# Shaping a minibinder for an ABC transporter substrate-binding protein

A tyrosine on one of the target's helices meets both helices of the starting binder, serving as a packing surface and a hydrogen-bond partner. It lies in a largely hydrophobic site on an ABC transporter substrate-binding protein from Paracoccaceae. The binder is a 63-residue minibinder.

Target sequence: MTVLTRRSFVVLGIAATVPARTVQAQTVATDVARAHVSATIDEVLALIVANAPRHETAAQLNRILMEKAALPQLARFSAGRKWREMTDAQHIQFVDAFSRYIARIYAGYFRAFEGTVEDLRTYVHLGDARDIGSKGIMVTSEIRPLNEIAISVNWIVSERSGKVAISDLVVEGISLAVTQREVIGSMFEKHRGDVDAVISELDGLQPIDRQ

Starting binder sequence: METPKEKMKKFLKGLKKILGPPSSLPPPKKPKTFEEFFEFLLQKFYRAFLKQFSPEEIEEIEQ

In silico complex, binder last:
């Protein structure tokens, strides 16, 4: 059959030539992002079950954050305009103090959760991973200890300089990164923009006791 | 094997250690500190678990 109507050929050609809207694609695959979140959950649960003394728990959580989270990017986001006023040495000092502060605060809450890794893991239900544009990949999850109880926890995962990392945690619609920025912003206001004073306050805060 | 309600009671004991008895829970509000962000999550669990219990059981938890 040698006859393709001009109309049929044009429709096929038009469909083939319609430009897709270019979206800034994420460099990390959705399955890689989901696996990164799954591995992070496993490491945190193992830390919770280990029930180590509070100083050791905070040190181990700090290591997990340095490995799995986008700490330089989170610290930069939290500092906002003040980031550009920092020296290179202050950038390093601020990121390190920021990480230790977060680890000290959050490690103290681990004493509320007891169980085995296997039991606790059954409460965490990872859902789909979806490309959300310039922010990266959203991995959905629910913490569901019972069928009737579900708390939404969504993970934002991005890639920078070849490293896959968690850049935000969204609990029931509330962004951890935005909350952190508001807290850090208030610290800068309290110290009238003095970067070294903010770094000292982050390092001077006592960890939440594990009891 | 533990029943679902027995598992809930274990979580409630842990949550009570951090957040206090059910009557001490403040109204929900947007967190303003790092501590309040994590407590925001825990308060949601606490309220959800408490909905699974009778008024008599909640009074026992208060004590």
């Amino acid at each position: 059959m040698t006859v393709l109507t001009r109309r049929s050929f044009v429709v096929l050609g038009i469909a083939a030539t319609v430009p897709a809207r270019t979206v800034q694609a994420q460099t990390v695959a959705t399955d890689v992002a989901r696996a990164h979140v799954s591995a992070t959950i496993d490491e945190v649960l193992a830390l919770i079950v280990a029930n180590a003394p509070r100083h050791e728990t905070a040190a181990q959580l700090n290591r997990i954050l340095m490995e799995k989270a986008a700490l330089p990017q989170l610290a930069r986001f939290s500092a906002g305009r003040k980031w550009r006023e920092m020296t290179d040495a202050q950038h390093i000092q601020f990121v390190d103090a920021f990480s230790r502060y977060i680890a000290r605060i959050y490690a103290g809450y681990f004493r509320a959760f007891e169980g085995t890794v296997e039991d606790l893991r059954t409460y965490v239900h990872l859902g789909d991973a979806r490309d959300i544009g310039s922010k990266g990949i959203m991995v959905t999850s629910e913490i569901r200890p019972l069928n009737e109880i579900a708390i939404s926890v969504n993970w934002i995962v991005s890639e920078r300089s070849g490293k896959v990392a968690i850049s935000d945690l969204v609990v029931e619609g509330i962004s951890l990164a935005v909350t952190q920025r508001e807290v850090i912003g208030s610290m800068f206001e309290k110290h009238r923009g003095d970067v070294d004073a903010v770094i000292s306050e982050l390092d001077g805060l006592q960890p939440i006791d594990r009891q | 094997m533990e029943t679902p309600k027995e598992k809930m009671k274990k979580f409630l004991k842990g949550l009570k250690k951090i957040l206090g008895p059910p009557s001490s829970l403040p109204p929900p509000k947007k967190p303003k500190t790092f501590e309040e962000f994590f407590e925001f999550l825990l308060q949601k669990f606490y309220r959800a678990f408490l909905k699974q219990f009778s008024p008599e059981e909640i009074e026992e938890i208060e004590q």

All structures and binding outcomes here are computed predictions rather than measurements. Each candidate makes one edit to the current lead, the best design so far, beginning with the starting sequence. Edits always belong to the binder, and residues numbered above 100 belong to the target.

## 1. Ala48Phe

Ala48Phe produces weaker predicted binding. The alanine, on the binder's second helix, rests against target Ile149, but with phenylalanine the binder cannot be placed reliably. The ring may need more room than this spot offers.

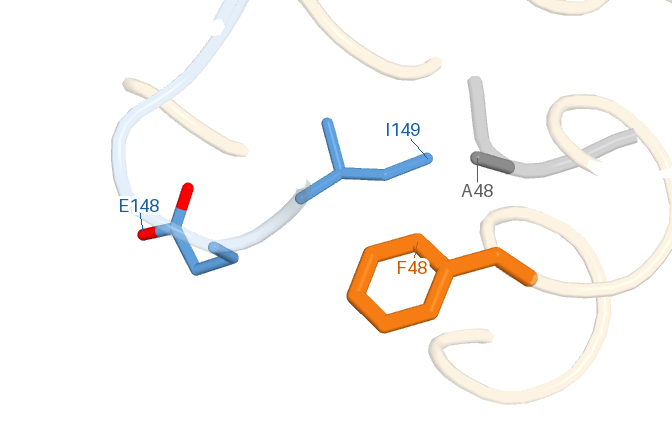
Ala48Phe near target Glu148 and Ile149, with the old side chain gray, the new one orange and target residues blue. Throughout, dashed lines are the polar contacts of just the one model drawn; the text follows the consensus of the predictions, so the two can differ.

## 2. Ile18Tyr

One would expect the Ile18Tyr variant to bind more weakly than the current lead. Ile18, on the binder's first helix, lies against target Tyr109 and Ala112. The variant has no dependable bound arrangement, so it is only an inference that a long, polar-tipped ring fits less well than a compact hydrocarbon.

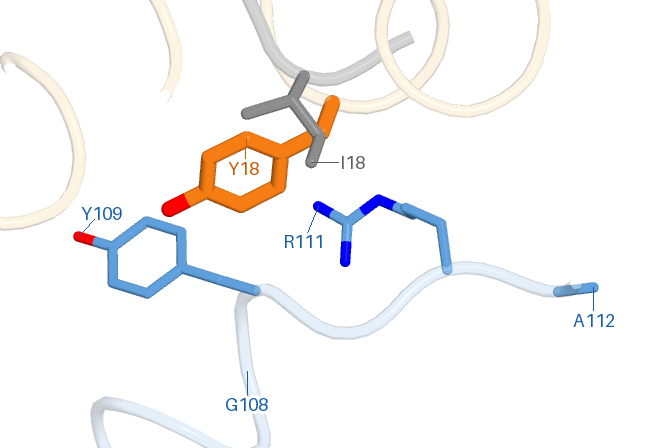
Ile18Tyr with target Gly108, Tyr109, Arg111 and Ala112.

## 3. Phe34Ser

Introducing Phe34Ser greatly increases predicted affinity. Near the start of the second helix, the phenylalanine contacts target Tyr101, Ile105, Tyr106, Gln180 and Val183. Serine stays against Tyr101 and forms hydrogen bonds to Tyr101 and Gln180.

Elsewhere, binder Phe11 gains contact with target Leu120, Ile18 with Phe113, and Phe49 with Tyr123, while some second-helix contacts lapse. A small hydroxyl side chain may satisfy the polar groups here and let the whole binder settle differently. This candidate becomes the current lead, and Ser34 is carried forward.

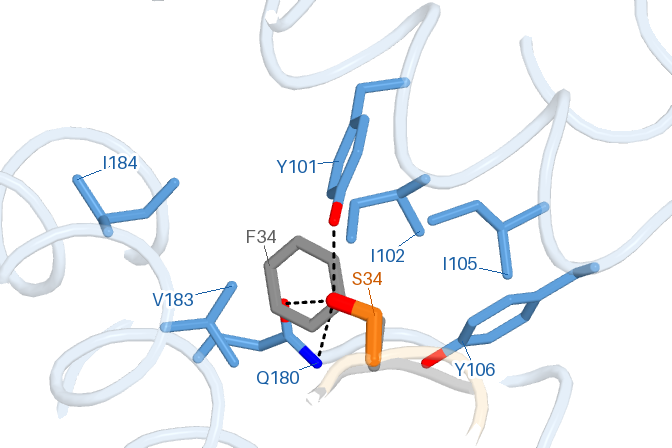
Phe34Ser among target residues including Tyr101, Ile105, Tyr106, Gln180 and Val183.

## 4. Thr33Ser

The Thr33Ser variant is modelled as a worse binder than the current lead. In the loop before the second helix, either residue only grazes target Thr179 and Val183. Farther off, binder Leu15 and Ile18 lose contact with target Phe113, although Leu42 gains it. Threonine's branched side chain may help shape the loop, and it stays.

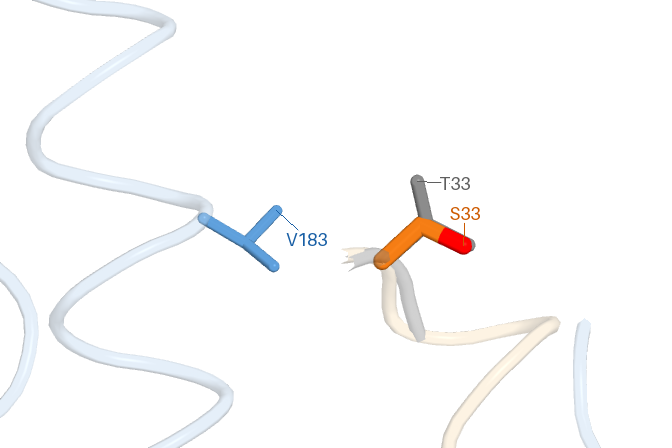
Thr33Ser beside target Val183.

## 5. Lys10Met

Lys10Met leaves predicted binding about the same. This first-helix position only brushes target Glu114, whether it holds lysine or methionine, which suggests that its positive charge contributes little. The edit is not carried forward.

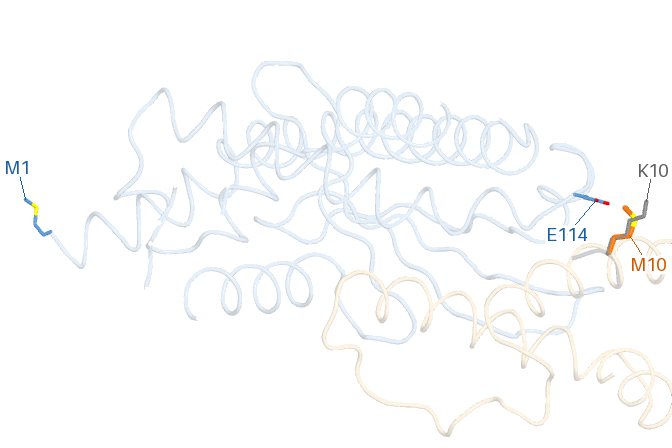
Lys10Met with target Met1 and Glu114.

## 6. Leu42Glu

One would expect the Leu42Glu variant to bind far more weakly than the current lead. Leu42, midway along the binder's second helix, sits against target Tyr109. With glutamate, no trustworthy bound structure emerges. A likely reason is the cost of drawing a charged carboxylate out of water and onto an aromatic surface.

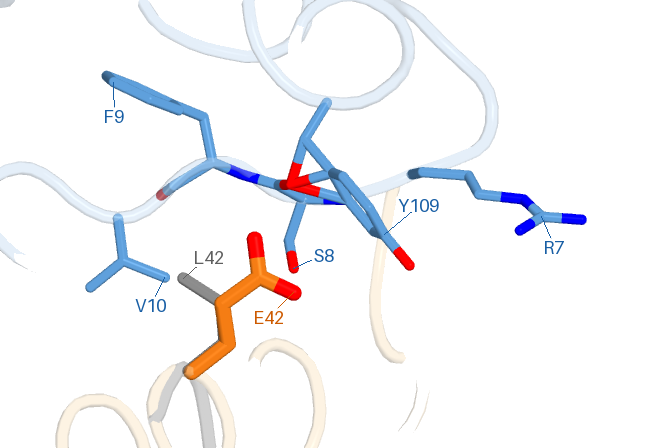
Leu42Glu, with the variant laid onto the earlier design's pose, near target Tyr109 and Arg7 through Val10.

## 7. Phe11Tyr

Introducing Phe11Tyr sharply decreases computed affinity. From the first helix, phenylalanine nestles against target Phe113 and Leu120. Tyrosine contacts Arg111 and Phe113 instead, and the binder shifts, with its Leu15 leaving target Phe113 and its Ile18 leaving Ala112. The only addition is a hydroxyl, which may be hard to accommodate in this nonpolar patch.

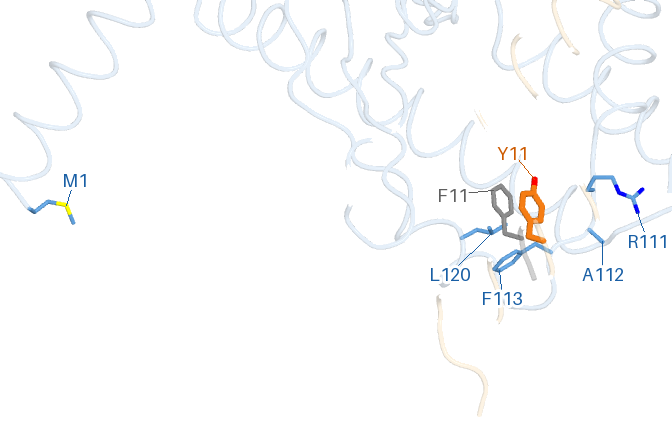
Phe11Tyr among target residues including Arg111, Ala112, Phe113 and Leu120.

## 8. Ser34Trp

In the prediction, the Ser34Trp variant looks like a far worse binder than the current lead. Tryptophan gives up serine's hydrogen bonds to target Tyr101 and Gln180 and spreads across a broad patch that includes Ile102, Tyr106 and Leu176. The binder moves, separating its Phe11 from target Leu120 and its Ile18 from Phe113.

Both large aromatics tried here rank far below serine despite touching more of the target. Their bulk may prop the binder away from a better overall fit.

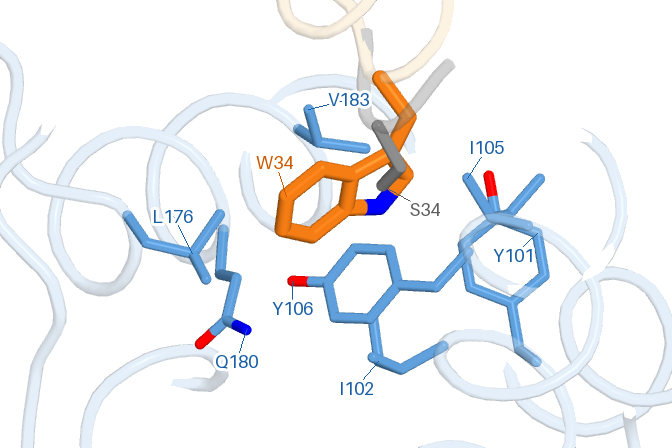
Ser34Trp among target residues including Tyr101, Ile102, Tyr106, Leu176 and Gln180.

## 9. Phe11Ile

What Phe11Ile produces is weaker predicted binding. Isoleucine loses the ring's contacts with target Phe113 and Leu120 and only skims Tyr123 and Pro145. Binder Leu15 and Ile18 also part from Phe113. Together with the tyrosine result, this suggests that position 11 needs both the reach of a flat ring and a nonpolar tip.

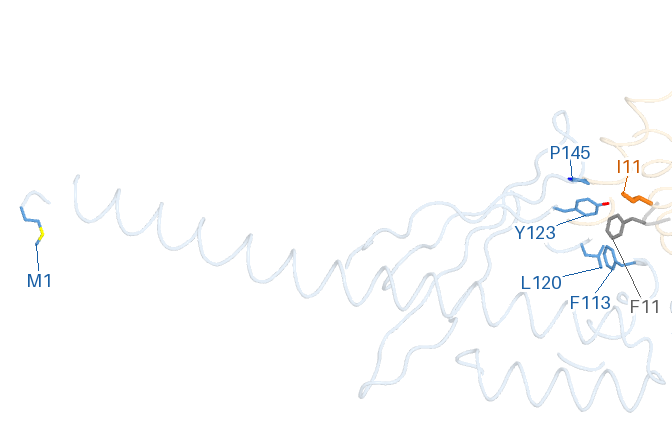
Phe11Ile with target residues including Phe113, Leu120, Tyr123 and Pro145.

## 10. Ile18Ser

The Ile18Ser variant is expected to bind much more weakly than the current lead. In that design, Ile18 spans target Tyr109, Ala112 and Phe113, whereas the serine variant's placement is uncertain. Serine is probably too small and polar to cover this surface. Since tyrosine also ranks lower, a medium-sized hydrophobic residue seems the best match.

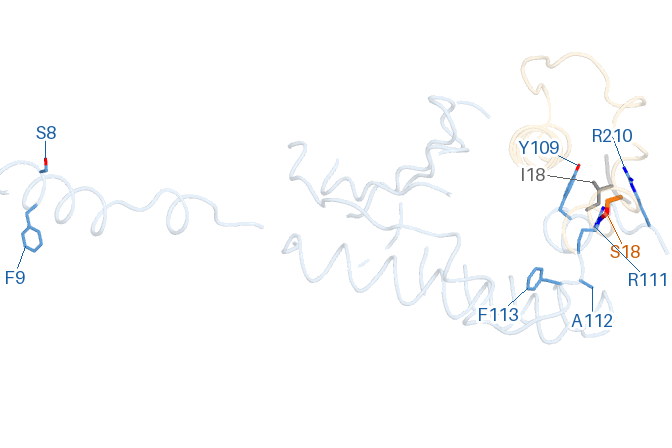
Ile18Ser near target residues including Tyr109, Arg111, Ala112 and Phe113.

## 11. Phe37Lys

Introducing Phe37Lys greatly decreases modelled affinity. This second-helix phenylalanine lies among target Val171, Ile174, Ser175, Leu176 and Thr179. Lysine trades that packing for a salt bridge to target Glu182. The binder shifts, its Lys30 loses its own bridge to Glu182, and its Pro31 leaves Ile174. The new charge pair apparently cannot repay the loss of a well-surrounded ring.

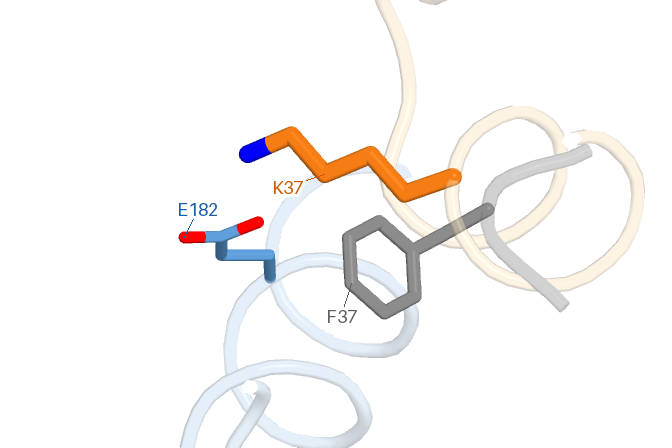
Phe37Lys near target Glu182, with the old binder laid onto the new pose.

## 12. Lys32Arg

The Lys32Arg variant is predicted to be a worse binder than the current lead. Both side chains are positive, and from this loop position both make only glancing contact with target Val183. Binder Phe11 loses Leu120 and Phe49 loses Tyr123, while other contacts form. Nothing at the edited position itself explains the decline.

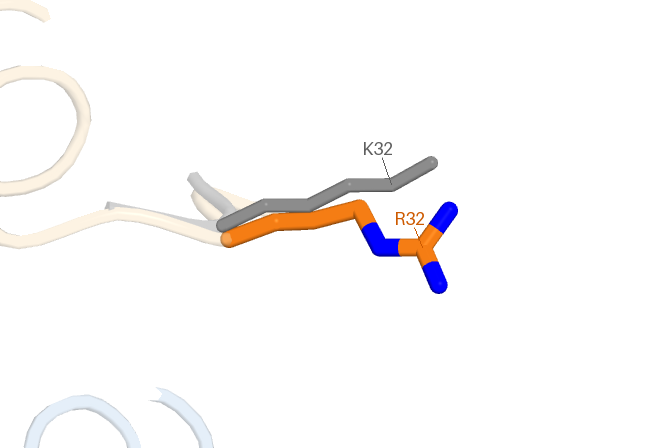
Lys32Arg, with no target residue close enough to be drawn.

## 13. Lys17Ala

Lys17Ala yields weaker computed binding. The first-helix lysine just reaches target Ala112, and alanine makes no lasting contact. Distant packing also changes, with binder Phe49 leaving Tyr123 and Lys51 leaving Ile149. The faint local contact offers little explanation, and Lys17 stays.

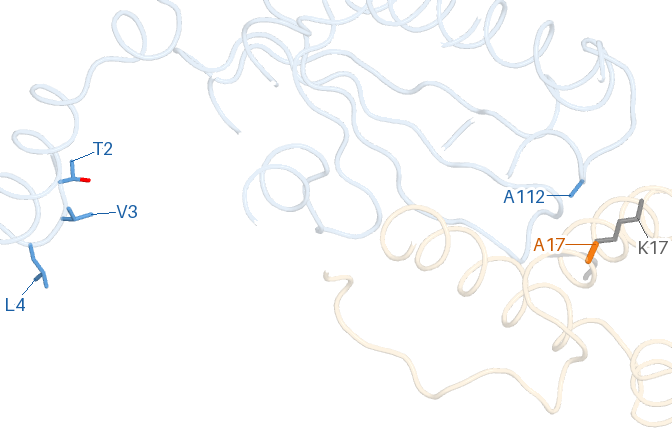
Lys17Ala with target Thr2, Val3, Leu4 and Ala112.

## 14. Phe45Ile

One would expect the Phe45Ile variant to bind more tightly than the current lead. On the second helix, phenylalanine contacts target Ile143 and Ile151, both in strands, and isoleucine keeps only Ile143. Meanwhile, binder Phe38 gains contact with target Phe110, Phe40 with Glu172, and Gln52 with Pro145, although the salt bridge from Lys30 to Glu182 disappears.

A smaller side chain that remains hydrophobic may let the rest of the helix fit more closely. This candidate becomes the current lead, carrying both Ser34 and Ile45.

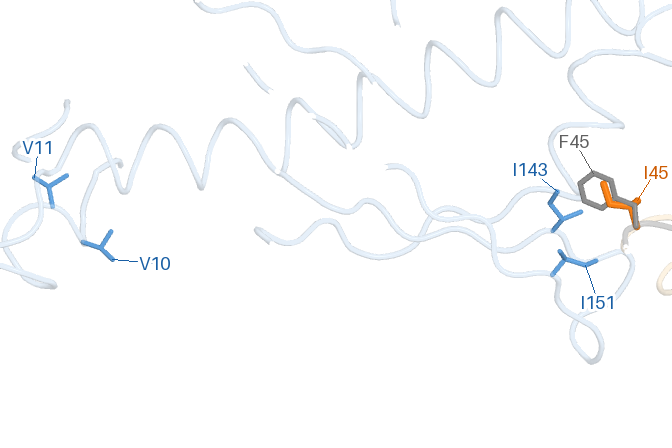
Phe45Ile with target Val10, Val11, Ile143 and Ile151.

## 15. Leu15Asn

Introducing Leu15Asn steeply decreases predicted affinity. On the first helix, Leu15 joins binder Phe11 and Ile18 around target Phe113. Asparagine holds no stable contact, the binder changes position, and Phe11 loses Leu120. A polar amide probably disrupts this hydrophobic cluster, and asparagine's low tendency to form helices may add to the cost.

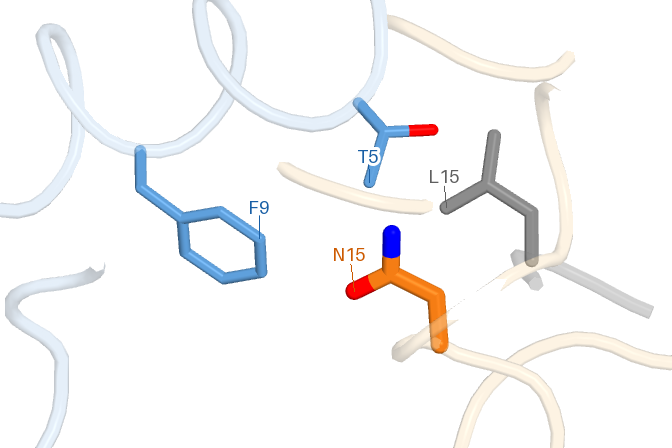
Leu15Asn near target Thr5 and Phe9, with the old binder laid onto the new pose.

## 16. Leu15Tyr

As modelled, the Leu15Tyr variant looks like a worse binder than the current lead. Tyrosine gives up leucine's contact with target Phe113, lies against Arg111 and forms hydrogen bonds to the backbone of Tyr109 and Arg111. Binder Lys10 gains a salt bridge to Glu114, but Phe11 again loses Leu120. The new interactions may explain why the setback is smaller than with asparagine, yet neither replacement preserves leucine's fit against Phe113.

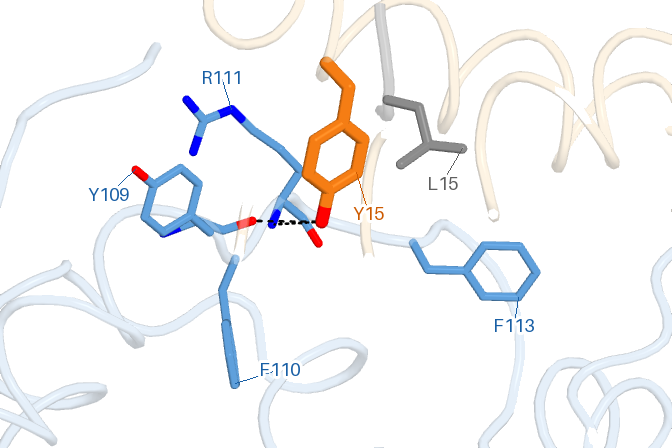
Leu15Tyr with target Tyr109, Phe110, Arg111 and Phe113.

## The resulting design

The best design overall is candidate 14, which combines Phe34Ser and Phe45Ile. It is predicted to bind far better than the starting design, and its interface is modelled with confidence.

Final binder sequence: METPKEKMKKFLKGLKKILGPPSSLPPPKKPKTSEEFFEFLLQKIYRAFLKQFSPEEIEEIEQ

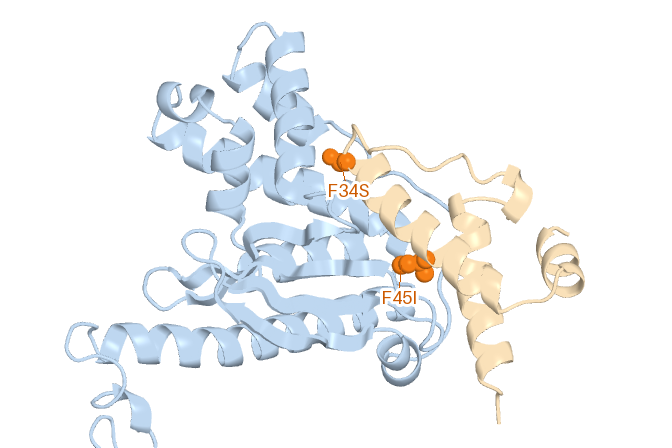
The whole final complex, with the target pale blue, the binder pale orange and the changed side chains, Ser34 and Ile45, as orange spheres.

## What this target wants from a binder

The predictions favor hydrophobic side chains of well-matched size. On the binder's first helix, Phe11, Leu15 and Ile18 gather around target Phe113, with a plain aromatic ring preferred at 11 and aliphatic residues at 15 and 18. On the second helix, Leu42 covers target Tyr109, and Phe37 occupies the patch around Val171, Ile174 and Leu176. Binder Phe38 and Glu39 also contact Tyr109, though no edit tests their importance.

Elsewhere, the predictions favor less bulk: a small hydrogen-bonding serine at 34, facing target Tyr101 and Gln180, isoleucine at 45 against Ile143, and alanine over phenylalanine at 48. They also favor keeping binder Lys17, Lys32 and Thr33, for reasons the contacts leave unclear.

The predictions argue most strongly against large aromatics at 34, against the charged replacements tried at 37 and 42, and against polar groups in the cluster around Phe113. An added contact or salt bridge is best judged by what happens to the rest of the interface.